# Designing a binder for the MafI family immunity protein from Jiangella

## The two sequences

The target was a MafI family immunity protein from Jiangella, possibly one domain of a longer chain: MPKQQEVVRKIVLETLMRKIEADHYPSSTMLDYIESLLTEEDIADYVALLAEHVDQDHYPSIPMLQRLLRLAA

The binder was an 80-residue minibinder, and the first incumbent was this starting design: DEEEYEERIKDFIEILRELLEIGKSYRIMIYPVFIRLAYKEIERIKEEGSERIREKFIEEIKEIIEELEELLKLAEELLN

The two are predicted to dock like this:
Amino acid sequence: MPKQQEVVRKIVLETLMRKIEADHYPSSTMLDYIESLLTEEDIADYVALLAEHVDQDHYPSIPMLQRLLRLAA
Amino acid sequence: DEEEYEERIKDFIEILRELLEIGKSYRIMIYPVFIRLAYKEIERIKEEGSERIREKFIEEIKEIIEELEELLKLAEELLN
């Protein structure tokens, strides 16, 4: 039987990831919150989403690149 | 200004070197991303940088790309 909290966590996470997919410049506060919800199974999708944002920027921010580096650790 | 531009390039290179240190731990999910970003940085420097900036940084970034590509190749072999 799935835990109700885990179902809610996944729904909230998926909703927030769709929101940042549409937002060219998501706030660090939003990204920190999303990262607090991640499990190991979610990390690859999140990294791909952030990488897509960075790839679209002409001058990707150093703080965003540092965030990607932390996720790889 | 050129000093601020140069500092951003140095910060980017430091990030790449930190990735090389982590890469010894077989964490491969972001290597293709940073390799692409490093190639884009070279192209940006070619288009926007002064001759001094181009001479100073392009070869260093190319060398780091070669190391990252080697690490990615090794990591992919270990997954097989």

## The site

Every structure and every binding outcome on this page came from computation; nothing was measured at the bench.

The target offered a mostly greasy surface built from helices. Its I43, V47, A51 and V54 lined one side, and its I62, L65, L68, L69 and A72 the other. At one end sat a more polar patch: D55, then the loop residues H58, Y59 and P60. At the other end was A73, the last residue of the chain.

The binder covered this with two helices and a short loop. Helix 1 lay along the target's I62, L65 and L69. The loop, with R27, sat by A72 and A73. Helix 2 ran from M29, near the target's I43 and V47, to R44 and E48, near H58 and Y59. Each variant below was compared with the incumbent, meaning the best design so far.

## The greasy groove

The first variant combined I to V at position 15 with K to R at position 40. In the incumbent, I15 on helix 1 packed against the target's I62, L65 and Q66, while K40 on helix 2 made a salt bridge with D55 and a hydrogen bond to its backbone. As a variant of the incumbent, the pair was predicted to be about as effective a binder, and the incumbent stayed. V15 touched L65 and L69, and R40 kept both links to D55. Both edits preserved the character of the side chain, which probably explains the small effect, even though E48 lost its hydrogen bonds to H58 and Y59.

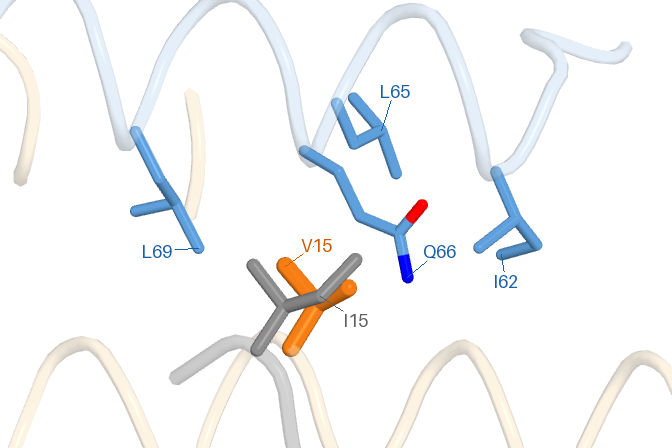
The edit I to V at position 15, with the old side chain in gray, the new one in orange and the target's I62, L65, Q66 and L69 in blue. The close-ups each come from a single predicted structure, whose polar contacts are dashed; a bond that most other predictions lack is treated as absent in the text.

The next variant combined M to V at position 29 with F to S at position 34, both on helix 2. M29 packed on the target's I43 and V47, and F34 on L65 and L68. Relative to the incumbent, the pair was predicted to make the interaction far weaker, so it was dropped. The model gave no reliable placement, so no new contacts could be read. Both edits removed greasy bulk, a likely cause, but their shares could not be separated.

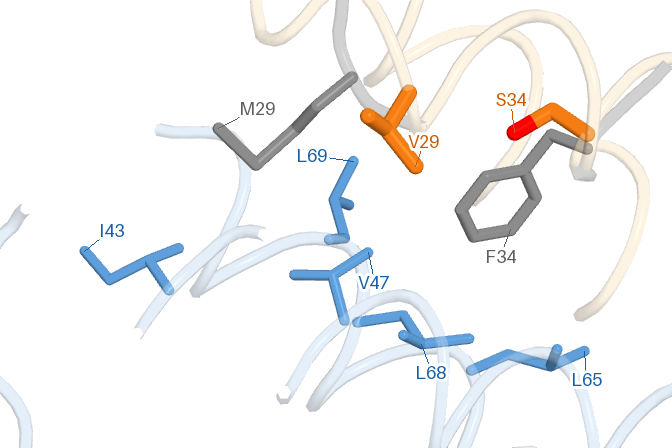
The edits M to V at position 29 and F to S at position 34, laid onto the earlier pose near the target's I43, V47, L65 and L68.

Another variant paired I to A at position 30 with E to R at position 48. I30 packed on the target's L68 and A72, and E48 hydrogen-bonded to H58 and Y59. Prediction log: mut = I to A at 30 plus E to R at 48, ref = the incumbent -> far worse. The incumbent stayed. Again the binder was not placed with confidence. One edit cut greasy contact area and the other reversed a charge; either could have done the damage.

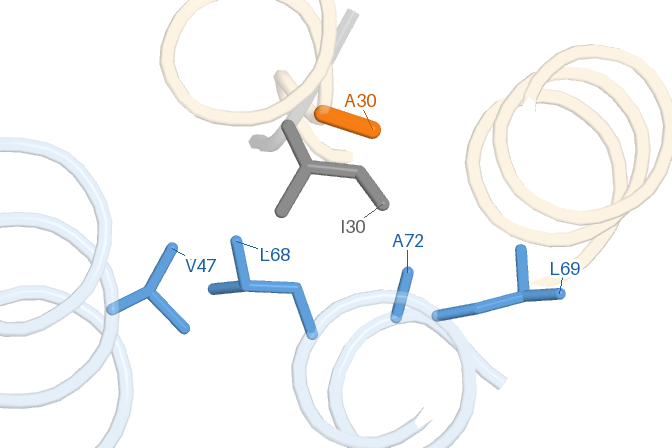
The edit I to A at position 30, laid onto the earlier pose beside the target's L68 and A72.

## The loop and the leucine pocket

Here the edit was R to V at position 27, in the loop. R27 packed on the target's A72 and hydrogen-bonded to the backbone of A73. My guess, going by the prediction, is that this edit weakens binding; the incumbent was kept. V27 still touched A72 but could not replace the side chain's hydrogen bond, a plausible reason for the loss. E48 also lost its bond to Y59.

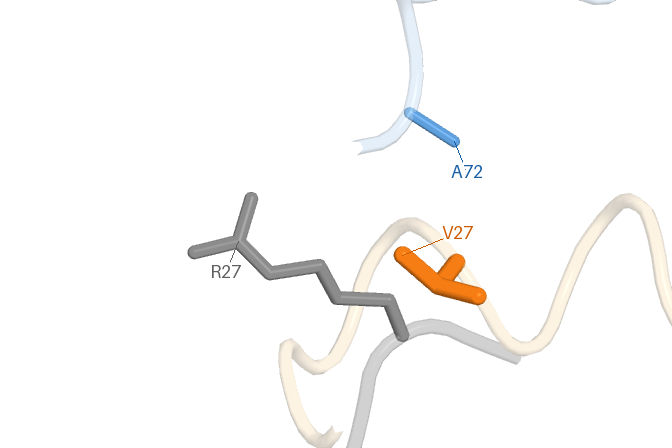
The edit R to V at position 27, with the old binder laid onto the new pose, beside the target's A72.

At position 34 the edit was F to Y, on a side chain that packed on the target's L65 and L68. When placed in the incumbent, it was predicted to shift binding unfavorably, and it was not carried forward. Y34 kept the packing and added hydrogen bonds to the backbone of L65 and L69, while E48 lost its bonds to H58 and Y59. The extra hydroxyl probably suited this leucine-lined spot less well than a plain aromatic ring.

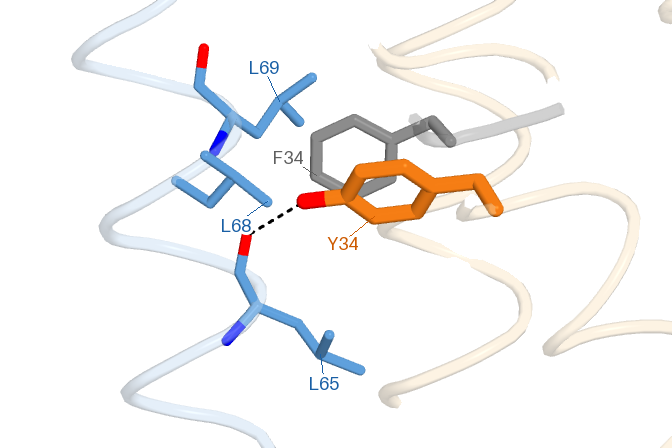
The edit F to Y at position 34, near the target's L65, L68 and L69.

The following variant made two edits, R to H at position 8 and R to M at position 27. R8 on helix 1 packed on the target's I62 and hydrogen-bonded to the backbone of P60; R27 had the contacts described above. With both edits, the overall complex was predicted to be more loosely bound, and the incumbent stayed. H8 packed on P60 and I62, but M27 held no lasting contact with the target. The variant lost two arginine hydrogen bonds, which may be why it fell behind, though the share of each was not isolated.

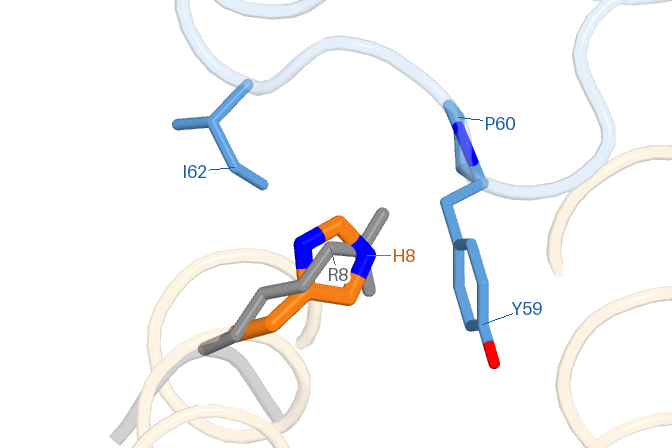
The edit R to H at position 8, near the target's Y59, P60 and I62.

## Beside L69, and out to H58 and Y59

This edit was E to P at position 18 on helix 1, where E18 packed on the target's L69. As a variant of the incumbent, it was predicted to be a stronger binder, and it became the new incumbent. P18 still packed on L69, Y26 now joined it there, and R27 gained a backbone-to-backbone hydrogen bond with A72. K40 lost its salt bridge with D55. Taking a negative charge away from a leucine is a reasonable explanation, though the contacts alone do not settle it.

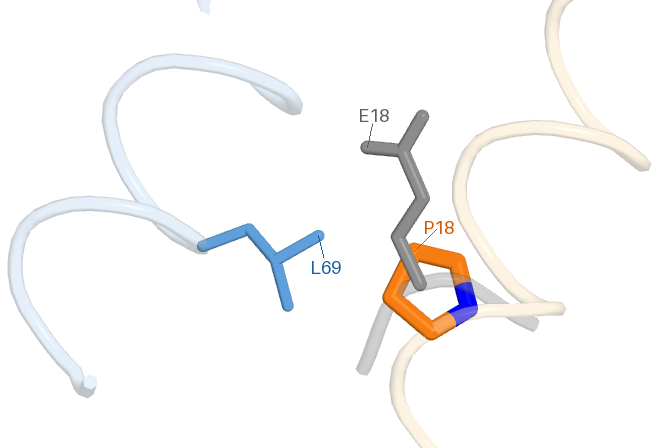
The edit E to P at position 18, beside the target's L69.

With P18 in place, the next edit was E to Q at position 48 near the end of the interface on helix 2. E48 hydrogen-bonded to the target's H58 and Y59. Relative to the incumbent, the edit was predicted to make the interaction much weaker, and it was rejected. No trustworthy pose came back. Glutamine is close to glutamate in size but has no charge, so the negative charge itself seemed to matter.

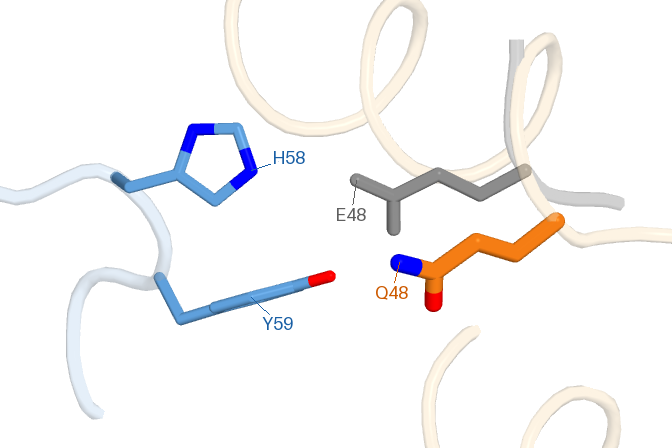
The edit E to Q at position 48, laid onto the earlier pose near the target's H58 and Y59.

Position 30 returned with I to L, where isoleucine packed on the target's L68 and A72. Prediction log: mut = I to L at 30, ref = the incumbent -> worse. The incumbent was unchanged. L30 touched the same two residues, but R44 lost its packing on H58, and E48 lost its hydrogen bonds to H58 and Y59. Leucine is equally greasy but branched differently, so shape may have been the issue.

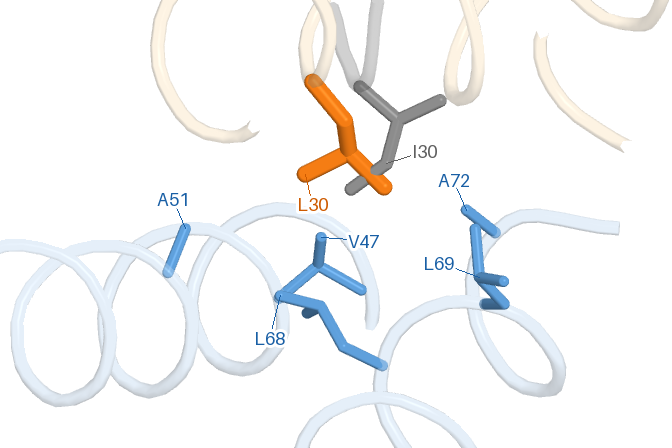
The edit I to L at position 30, near the target's V47, L68 and A72.

## Along helix 2

The next variant combined L to I at position 37 with R to S at position 44. L37 packed on the target's V54; R44 packed on H58 and Y59 and hydrogen-bonded to the backbone of H58. My guess, again from the prediction, is that this pair weakens binding severely, and it was not kept. The modelled pose was too uncertain to yield contacts. Serine is much shorter than arginine and probably gave up contact area, but the L37 edit may have contributed.

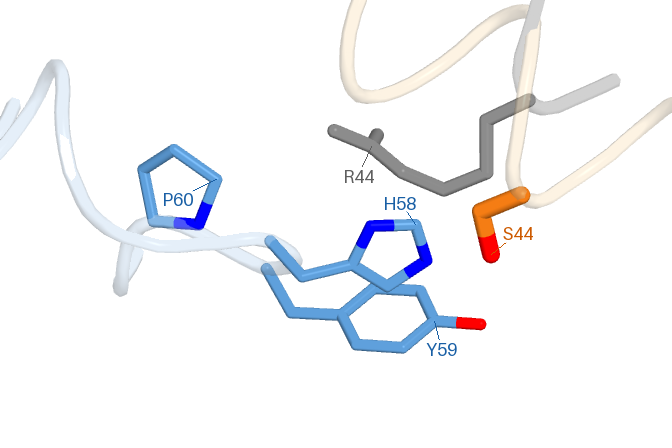
The edit R to S at position 44, laid onto the earlier pose near the target's H58, Y59 and P60.

Position 48 was edited again, this time E to P, replacing the glutamate that hydrogen-bonded to the target's H58 and Y59. When placed in the incumbent, the edit was predicted to shift binding strongly in the unfavorable direction, and the incumbent stood. The complex could not be placed reliably. Proline's side chain has neither a charge nor a hydrogen-bonding group, so it could not do the glutamate's job.

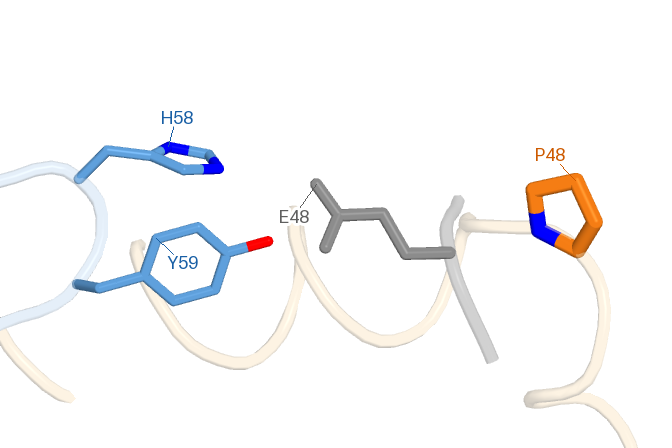
The edit E to P at position 48, laid onto the earlier pose near the target's H58 and Y59.

Two edits came together in the middle of helix 2: V to N at position 33 and R to M at position 36. V33 packed on the target's A51, and R36 formed a salt bridge with D55. With this pair, the overall complex was predicted to be far more loosely bound, so neither edit was carried forward. No dependable contacts emerged. One edit put a polar group in a greasy spot and the other removed a charge facing D55; which mattered more is unknown.

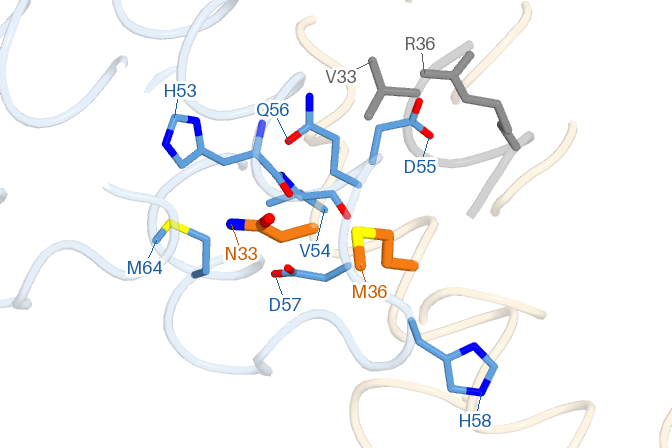
The edits V to N at position 33 and R to M at position 36, laid onto the earlier pose near the target's V54 and D55.

## Around L69 and the loop's tyrosine

On helix 1, the edit was L to W at position 19, where leucine packed on the target's L69. As a variant of the incumbent, it was predicted to be a far weaker binder, and it was discarded. The model offered no firm pose. Tryptophan is much larger than leucine, so crowding is the likeliest reason.

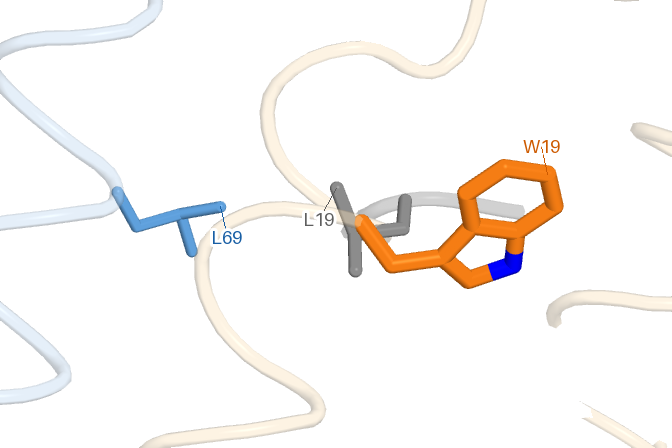
The edit L to W at position 19, laid onto the earlier pose beside the target's L69.

The edit E to D at position 48 kept the negative charge but shortened the side chain that hydrogen-bonded to the target's H58 and Y59. Relative to the incumbent, it was predicted to make the interaction much weaker, and the incumbent remained. No contacts could be assigned with confidence. Since the charge was still there, the shorter reach was probably at fault.

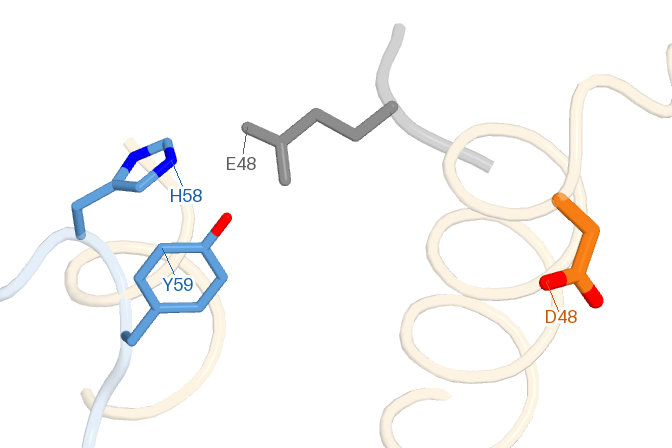
The edit E to D at position 48, laid onto the earlier pose near the target's H58 and Y59.

In the loop, the edit was Y to N at position 26. In the incumbent, Y26 packed on the target's L69, A72 and A73. Prediction log: mut = Y to N at 26, ref = the incumbent -> far worse. The incumbent held. The new pose was again unreliable. Asparagine is smaller and more polar, with no aromatic ring to cover those greasy residues.

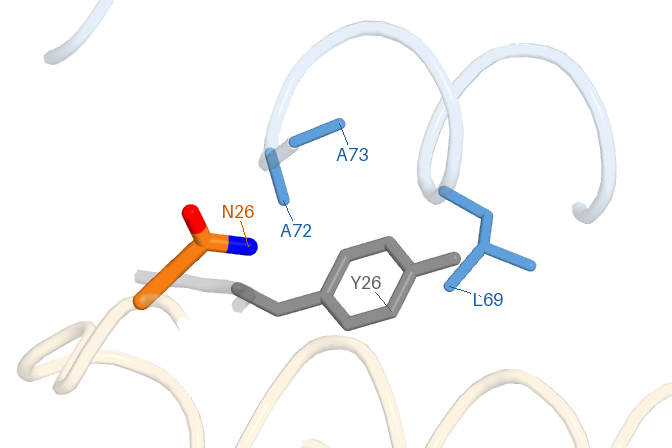
The edit Y to N at position 26, laid onto the earlier pose near the target's L69, A72 and A73.

## The polar rim and the loop again

Position 44 came back alone, as R to I. R44 packed on the target's H58 and Y59 and hydrogen-bonded to the backbone of H58. My guess, following the prediction, is that this edit strengthens binding, and it became the new incumbent. I44 still packed on H58. Elsewhere, Y5 reached Y59, and K40 regained its salt bridge with D55 and added a hydrogen bond to the backbone of D57, while R8 lost its bond to P60. A greasy side chain apparently suited this spot, with K40 supplying polar contacts nearby.

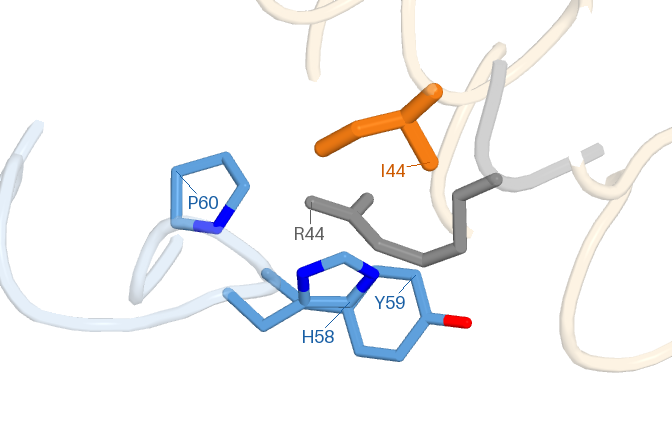
The edit R to I at position 44, near the target's H58, Y59 and P60.

Building on I44, a variant combined P to Q at position 18 with K to R at position 40. P18 packed on the target's L69; K40 made a salt bridge with D55 and hydrogen bonds to the backbone of D55 and D57. When placed in the incumbent, the pair was predicted to shift binding favorably, and both edits were carried forward. Q18 kept the L69 contact, and R40 now hydrogen-bonded to the backbone of D57 and H58, without the D55 salt bridge. I22 gained packing on A72 and A73, and S25 a hydrogen bond to the backbone of A72, while Y26 lost its packing on L69 and A73. Arginine's greater hydrogen-bonding capacity may have helped, but the two edits were not separated.

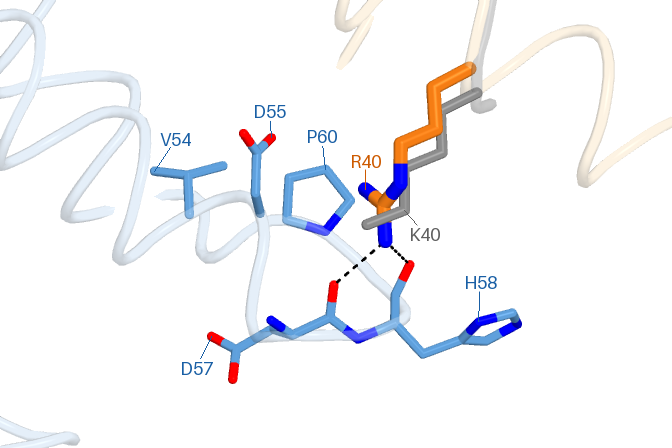
The edit K to R at position 40, near the target's D55, D57 and H58.

Position 27 was then changed from R to Y. In this incumbent, R27 formed a salt bridge with the target's E40, packed on I43 and hydrogen-bonded to the backbone of L71. With Y27, the overall complex was predicted to be far more loosely bound, and the incumbent was retained. Y27 packed on I43, A44, V47 and A72, so it gained greasy contact but had no positive charge for E40, the probable cost.

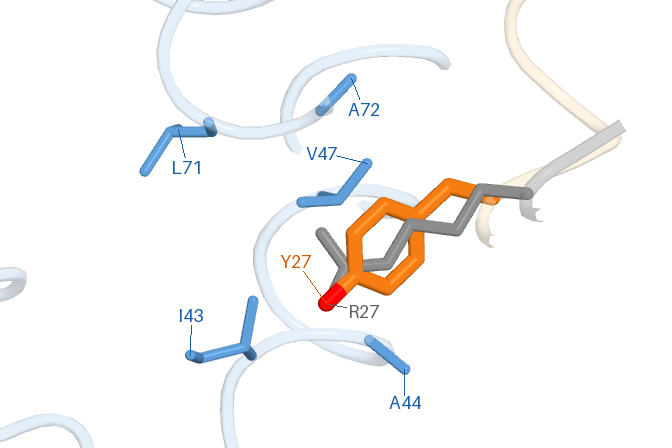
The edit R to Y at position 27, with the old binder laid onto the new pose, near the target's I43, A44, V47 and A72.

## The final design

The best design overall was the incumbent carrying Q18, R40 and I44, predicted to bind far more strongly than the starting design: DEEEYEERIKDFIEILRQLLEIGKSYRIMIYPVFIRLAYREIEIIKEEGSERIREKFIEEIKEIIEELEELLKLAEELLN

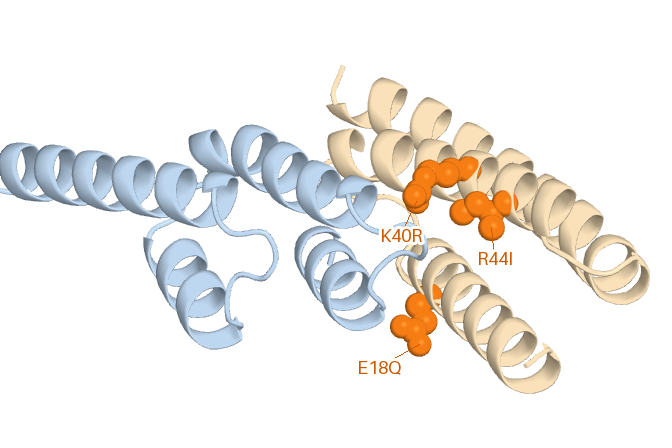
The whole final complex, with the target in pale blue, the binder in pale orange and the side chains that differ from the start as orange spheres.

## What this target wants from a binder

The predictions favored a greasy core with a few well-placed charges. On helix 2, M29, I30, V33, F34 and L37 covered the target's surface from I43 to V54 and across to L65, L68 and A72. Position 30 favored isoleucine over leucine, and position 34 a plain phenylalanine over tyrosine. Smaller or more polar residues at 29, 30, 33 and 34 appeared only in paired edits, so their individual costs remain uncertain.

On helix 1, L19 should stay modest in size beside L69, while position 15 seemed to tolerate valine. Position 18 did better without a negative charge: proline beat glutamate, and glutamine did better still, though only alongside R40.

Position 48 gave the clearest lesson. It called for glutamate, with both its charge and its length, facing H58 and Y59; glutamine, aspartate and proline each failed badly in the predictions. Position 27 favored arginine, since neither valine nor tyrosine made up for it. Position 40 suited a positive side chain, lysine or arginine, near D55 and D57. R36 probably helps against D55, but was tested only in a pair. Position 44 favored greasy isoleucine over arginine.

The things to avoid are excess bulk at 19, lost charge at 27 or 48, and a shortened side chain at 48. Asparagine at 26 also fared badly, although the tyrosine there made fewer contacts in the final design than when it was tested.